Mutating a minibinder against a haloarchaeal DUF7344 protein

Target, the DUF7344 domain-containing protein of Haloarcula sp. Atlit-7R (possibly one domain of it): MTNRSAFPELSDTEYHSLLSSKRRRATLVALADQEHPVDLTDLAVAVGAHETNTPASEVAVDDLVVLSLHHHHLPKMNDLGVLDYDPKTKRVR

Starting binder, 90 residues: PSKPEKLIKKLLKEYSKKLSKKEKKVFADLLEVINDSAEKYNASDKVIKEIVELAFVAVKEAMKDGEKFDEKDYKELMKRVRELLEKEQQ

In silico complex, binder last:
């Protein structure tokens, strides 16, 4: 399987859309390393750590990371079917 | 890359010359969200330019005197972005 094989149910357009965002790419990496369910705040720290190449223990919660994940990126990724985000509990299952 | 993506990358580069490191990070994050919206609505270049300018102004005003870009700032900006995109669809 190719690098594309991780998302076999996505169209080519959906695949490009998913991966066009640096934030969404960092989110996928962070989720692979986390025990599920993952709380939004913990995910935001892990994403910030990945984006800055910094240990998570040294990363403060970045409000804009949290806001864009909660209001935009996680709902979009959920709609694409690559994760399950519950905006009420703010957890990725 | 899509047509909105190409234009937004160009505008990001141009506007970022007038932003601090912290402001540039916020602005770039916002433009990723805006790019998704512009693609969804098949927005014209004119509307994309208006939205990017709105985001630039929002960043400068919200982060004045070292303040953070907070949830209120985000929701206000995205409401205006949505209004512009929807107006073009009518």
């Amino acid at each position: 399987m190719t690098n594309r094989s991780a998302f076999p149910e996505l169209s080519d357009t959906e695949y490009h859309s998913l991966l066009s965002s640096k934030r969404r790419r960092a989110t996928l990496v962070a989720l692979a390393d986390q025990e599920h369910p993952v709380d939004l705040t913990d995910l935001a720290v892990a994403v910030g750590a990945h984006e800055t190449n910094t240990p998570a223990s040294e990363v403060a919660v970045d409000d804009l990371v949290v806001l864009s994940l909660h209001h935009h990126h996680l709902p979009k990724m959920n709609d694409l079917g690559v994760l399950d985000y519950d905006p009420k509990t703010k957890r990725v299952r | 890359p899509s047509k909105p993506e190409k234009l937004i990358k160009k505008l990001l580069k141009e506007y970022s010359k007038k932003l601090s490191k912290k402001e540039k990070k916020v602005f770039a994050d916002l433009l990723e969200v805006i790019n998704d919206s512009a693609e969804k609505y098949n927005a014209s270049d004119k509307v994309i330019k208006e939205i990017v300018e709105l985001a630039f102004v929002a960043v400068k005003e919200a982060m004045k005197d070292g303040e953070k870009f907070d949830e209120k700032d985000y929701k206000e900006l995205m409401k205006r972005v949505r209004e512009l995109l929807e107006k073009e669809q009518q």

The site on the target combined a polar, basic stretch from Ser20 to Arg24 with a mostly helical segment bearing Asp62, Asp63, Leu64, Leu67, His71 to His73 and Lys76. The binder faced it mainly with helices 2 and 4. Every structure and binding effect described here came from prediction, so each is a plausible estimate and none is a measurement.

Variant 1. Tyr74Gln pushed predicted binding downward. In helix 4 of the binder, Tyr74 had rested against the target's Leu64, Leu67 and His71. With glutamine there, the complex could not be modelled reliably. A smaller, polar amide was probably a poor substitute for an aromatic ring on this largely nonpolar patch.

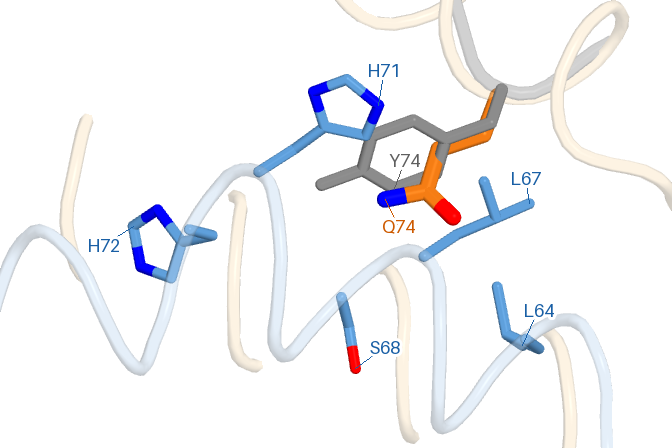
Tyr74Gln, overlaid on the earlier pose near target Leu64, Leu67 and His71, with the old side chain gray, the new one orange and target residues blue. Only one of the repeated predictions is pictured each time, with dashes for its possible hydrogen bonds; the text counts only contacts that most of the models share.

Variant 2. Glu5Ile, compared with the working design, produced looser predicted binding. Glu5, in binder helix 1, had formed a hydrogen bond with the target's His16. An isoleucine side chain cannot make that bond, which may explain why no dependable binding arrangement emerged.

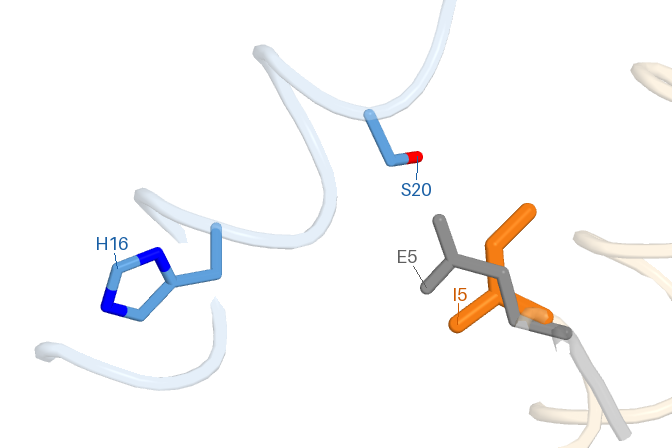
Glu5Ile beside target His16 and Ser20.

Variant 3. With Glu32Val, predicted binding went down sharply. Glu32, in binder helix 2, had lain against the target's Ser21 and Lys22, hydrogen bonding to the serine and to the lysine backbone. The valine variant could not be placed with confidence. This polar spot apparently needed a hydrogen bond acceptor, which a branched hydrocarbon could not supply.

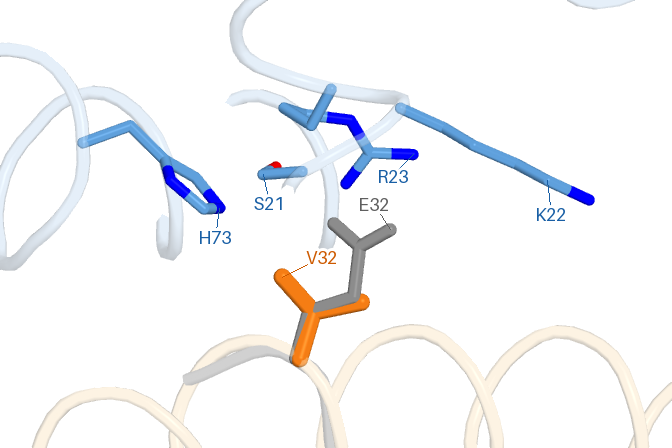
Glu32Val, overlaid on the earlier pose near target Ser21, Lys22, Arg23 and His73.

Variant 4. Lys68Leu lowered predicted binding. Lys68, in a binder loop, had only grazed the target's Asp63, yet the leucine variant had no reliable docking. Losing a positive charge near that carboxylate may have mattered, although so faint a contact explains little.

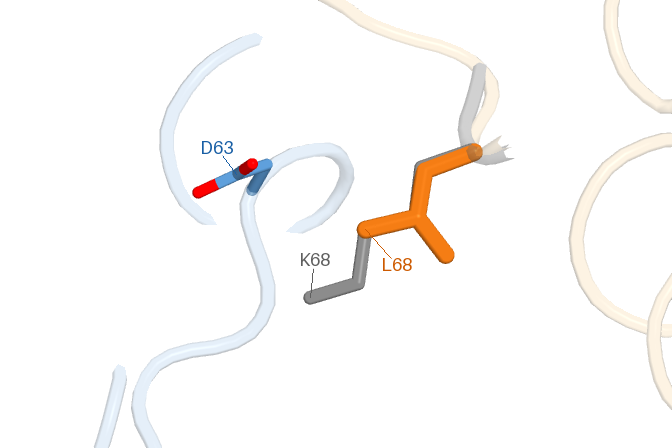
Lys68Leu, overlaid on the earlier pose near target Asp63.

Variant 5. Glu32Asp, set against the working design, produced far tighter predicted binding. Aspartate still touched and hydrogen bonded to the target's Ser21, but it gave up the Lys22 contacts and gained a hydrogen bond to His73. One methylene shorter than glutamate, it seemed to hold the same charge where it could bridge both segments of the site. The mutation was carried forward.

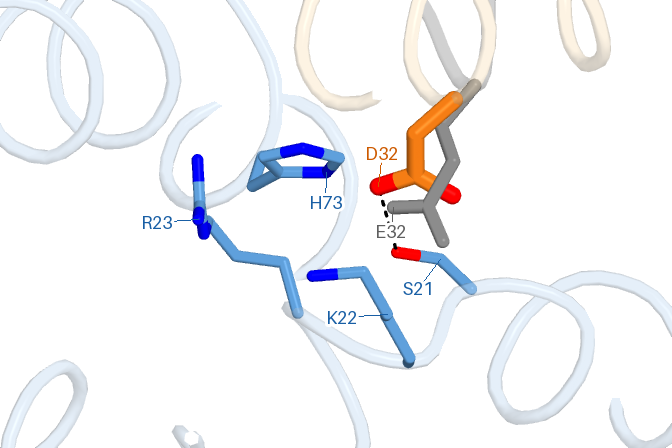
Glu32Asp among target Ser21, Lys22, Arg23 and His73.

Variant 6. With Lys6Arg, predicted binding went up. Neither side chain at this position in binder helix 1 made a lasting contact with the target, so the contacts did not account for the gain. Arg6 joined Asp32 in the working design.

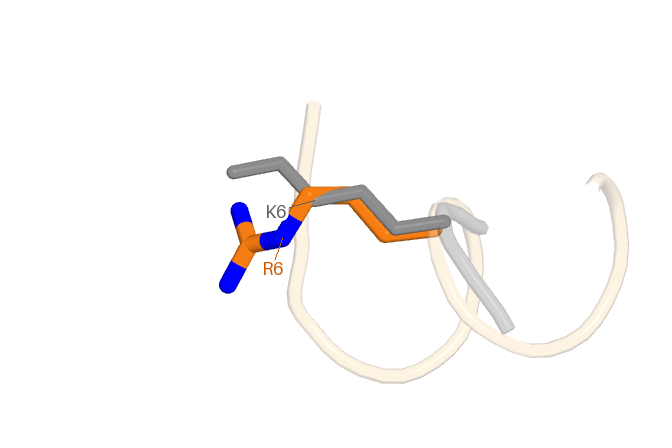
Lys6Arg, with no target residue near enough to be drawn.

Variant 7. Glu71Asp pushed predicted binding steeply downward. In the working design, Glu71 of binder helix 4 lay against the target's Leu67 and hydrogen bonded to its His71. Aspartate kept both interactions, leaving the size of the loss unexplained. The shorter side chain may have reached the same partners with poorer geometry.

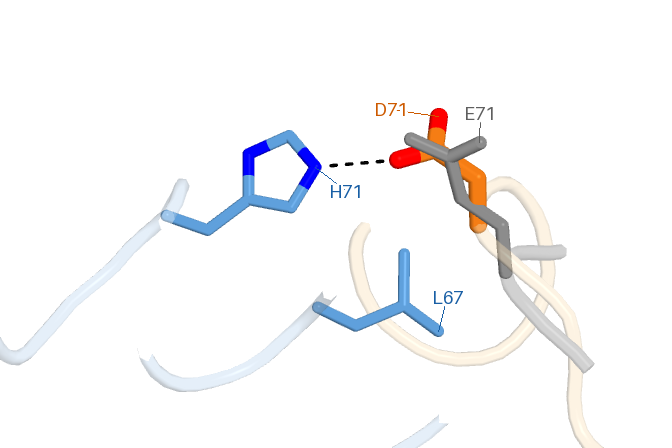
Glu71Asp beside target Leu67 and His71.

Variant 8. Tyr74Glu produced much looser predicted binding than the working design. The binder's tyrosine had by now been resting on the target's Leu64 and His71, and replacing it again left the docking uncertain. Like glutamine, glutamate lacked a broad ring, and bringing a charge against leucine probably added a further cost.

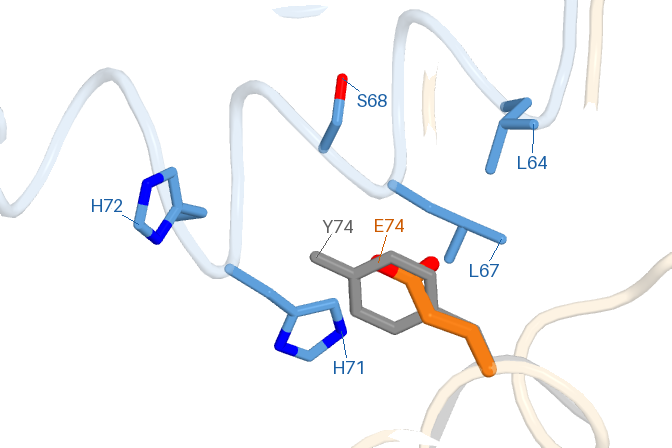
Tyr74Glu, overlaid on the earlier pose near target Leu64, Leu67 and His71.

Variant 9. With Asp32Tyr and Val33Gln together, predicted binding fell a long way. In binder helix 2, Asp32 had linked the target's Ser21 and His73, while Val33 had leaned on His72. No trustworthy complex was obtained. Because both residues changed at once, this variant alone could not apportion the loss.

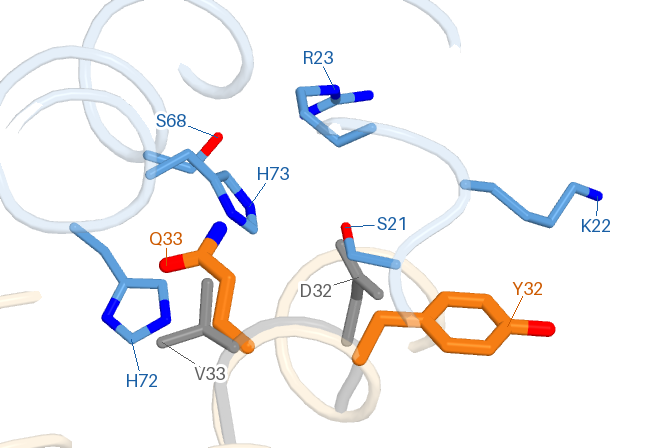
Asp32Tyr and Val33Gln, overlaid on the earlier pose near target Ser21, His72 and His73.

Variant 10. Asp32Tyr alone drove predicted binding far down. The binder again had no reliable placement, so the tyrosine was sufficient for a large loss without Val33Gln. Its bulky, neutral ring presumably could not reproduce the compact carboxylate's hydrogen bonds to the target's Ser21 and His73.

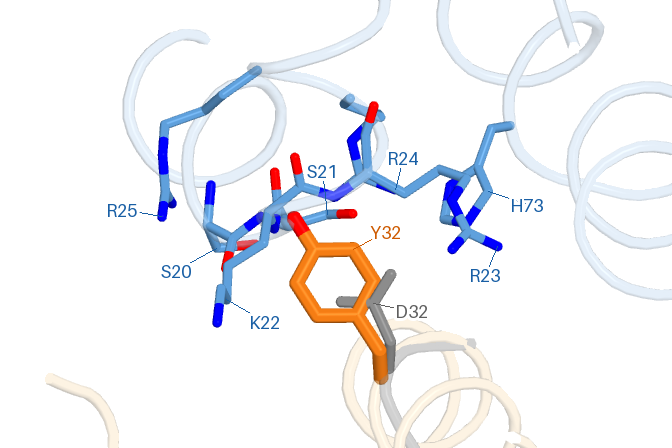
Asp32Tyr, overlaid on the earlier pose near target Ser20 to Arg25 and His73.

Variant 11. Pro1Met with Ser37Asp, compared with the working design, produced tighter predicted binding. Neither residue at the binder's N terminus held a contact with the target. In helix 2, Ser37 had also lacked one, whereas Asp37 just brushed the target's His72. Elsewhere, binder Phe69 took over from Tyr74 against target Leu64, and binder Asp29 came near the like-charged target Asp62. The gain may have reflected this resettling, but neither mutation could be credited separately. Both were carried forward.

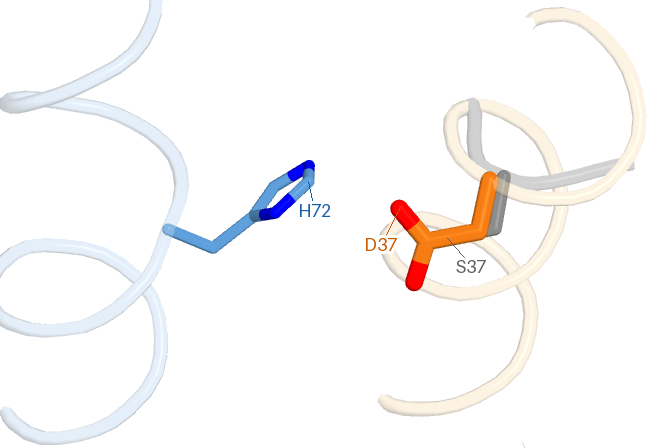
Ser37Asp beside target His72.

Variant 12. With Glu71Trp, predicted binding went down. The binder's new indole lay against the target's Leu67 and His71, but the glutamate's hydrogen bond to His71 was gone. Binder Tyr74 shifted from His71 to Leu64, Phe69 left Leu64, and Asp29 drew away from target Asp62. Added bulk apparently did not repay the lost bond and the altered packing.

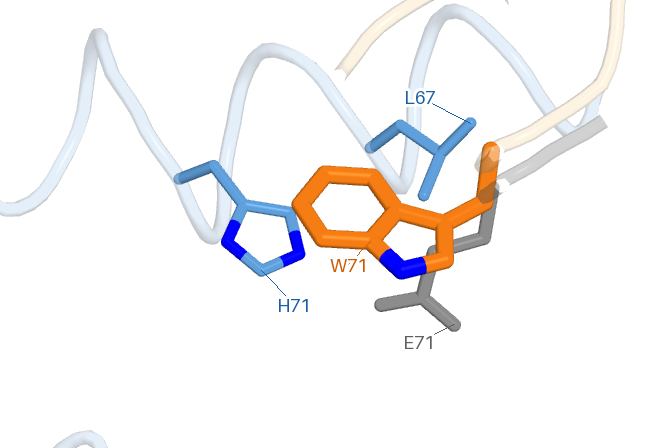
Glu71Trp beside target Leu67 and His71.

Variant 13. Val33Gln with Asp37Glu pushed predicted binding strongly downward. In binder helix 2, Gln33 kept valine's contact with the target's His72 and added Ser68, while Glu37 skimmed His72 as aspartate had. However, binder Asp32 lost its hydrogen bond to target His73. Two like-charge approaches also disappeared, binder Lys25 to target Arg23 and binder Asp29 to target Asp62, with no net benefit. The longer side chains may have nudged the helix out of position, though their separate effects were unknown.

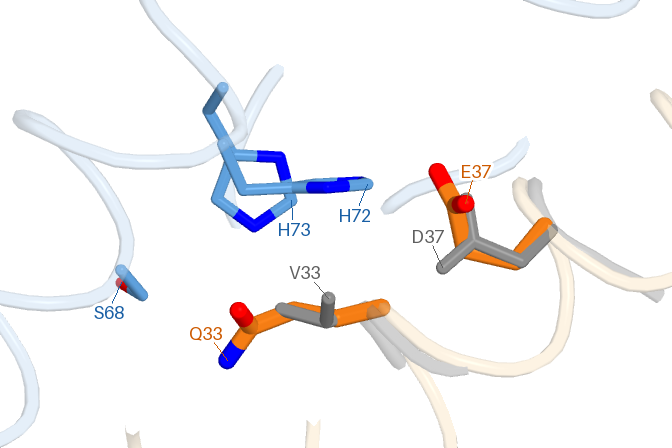
Val33Gln and Asp37Glu near target Ser68, His72 and His73.

Variant 14. Glu71Lys gave looser predicted binding than the working design. The binder's lysine still lay along the target's Leu67 but made no hydrogen bond to His71. Tyr74, Phe69 and Asp29 of the binder rearranged as they had with tryptophan. Taken with the aspartate result, this suggested that the position needed both a carboxylate and the reach of glutamate.

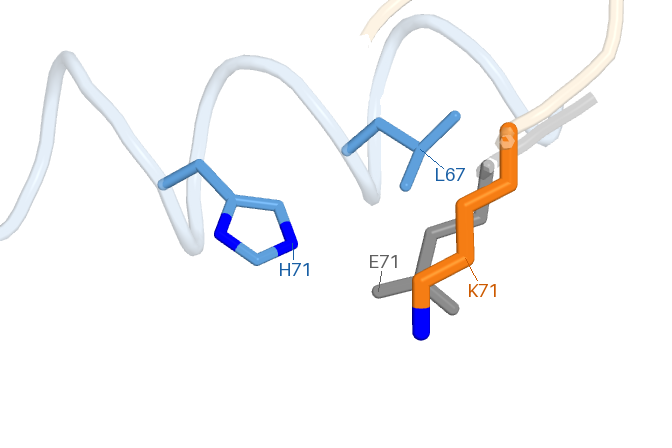
Glu71Lys beside target Leu67 and His71.

Variant 15. With Asp36Asn, predicted binding dropped markedly. Asp36, in binder helix 2, had formed a salt bridge with the target's Arg24, hydrogen bonded to His72, and nestled against His72 and Lys76. The asparagine variant could not be docked with confidence. Since the two side chains are almost the same size, the negative charge was probably what this basic patch required.

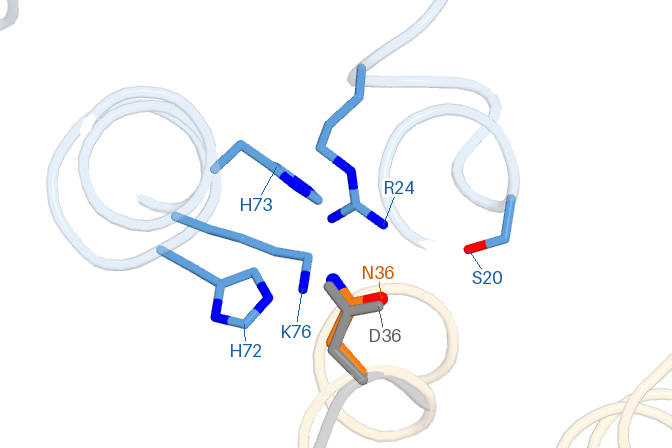
Asp36Asn, overlaid on the earlier pose near target Arg24, His72 and Lys76.

Variant 16. Asp37Ala with Asp70Val sent predicted binding far downward. Ala37, in binder helix 2, lost the faint contact with the target's His72, while Val70, in a loop, touched Leu67 as lightly as aspartate had. Binder Lys68 gained a salt bridge to target Asp63, but Phe69 came off target Leu64. That lost packing, or the removal of two acids from a binder facing a basic site, may have contributed. The two mutations were not tested apart.

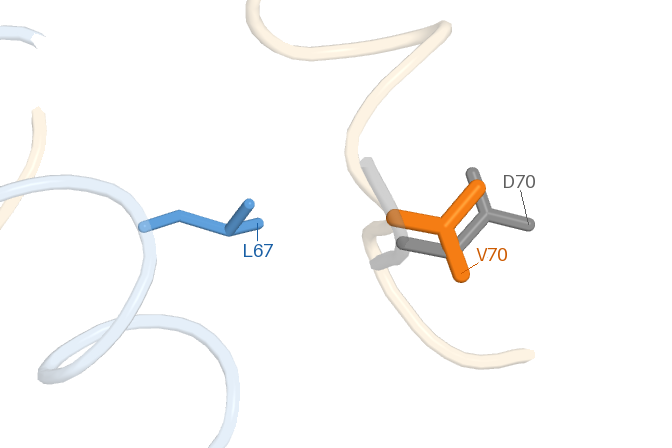
Asp70Val beside target Leu67.

The best design overall was variant 11, which carried Pro1Met, Lys6Arg, Glu32Asp and Ser37Asp. It had a confidently modelled interface and far better predicted binding than the starting binder.

Final sequence: MSKPERLIKKLLKEYSKKLSKKEKKVFADLLDVINDDAEKYNASDKVIKEIVELAFVAVKEAMKDGEKFDEKDYKELMKRVRELLEKEQQ

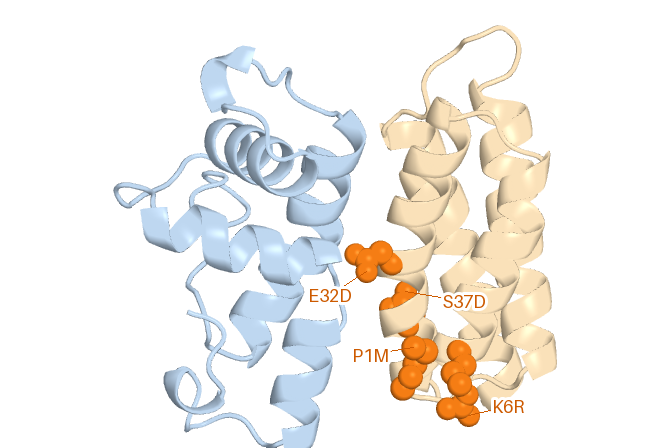
The final complex, with the target pale blue, the binder pale orange and the side chains that differ from the start as orange spheres.

For this target, the predictions favored carboxylates of the proper length at three binder positions: aspartate at 32 to bridge the target's Ser21 and His73, aspartate at 36 to meet Arg24 and His72, and glutamate at 71 to reach His71 alongside Leu67. They also favored the aromatic Tyr74 against the target's His71, and were consistent with keeping a compact Val33 against His72, although that position was never changed alone. Binder Val26 and Phe69 covered target Leu64, while binder Lys25 and Asp29 formed salt bridges with target Asp62 and Arg23 respectively, but none of these four was mutated.

The predictions argued against nonpolar or bulky residues at binder position 32, neutralizing position 36, shortening, enlarging or reversing the charge of position 71, and exchanging the ring at 74 for a flexible polar side chain. Even at the margins, hydrophobic replacements for the binder's Glu5 and Lys68 were disfavored.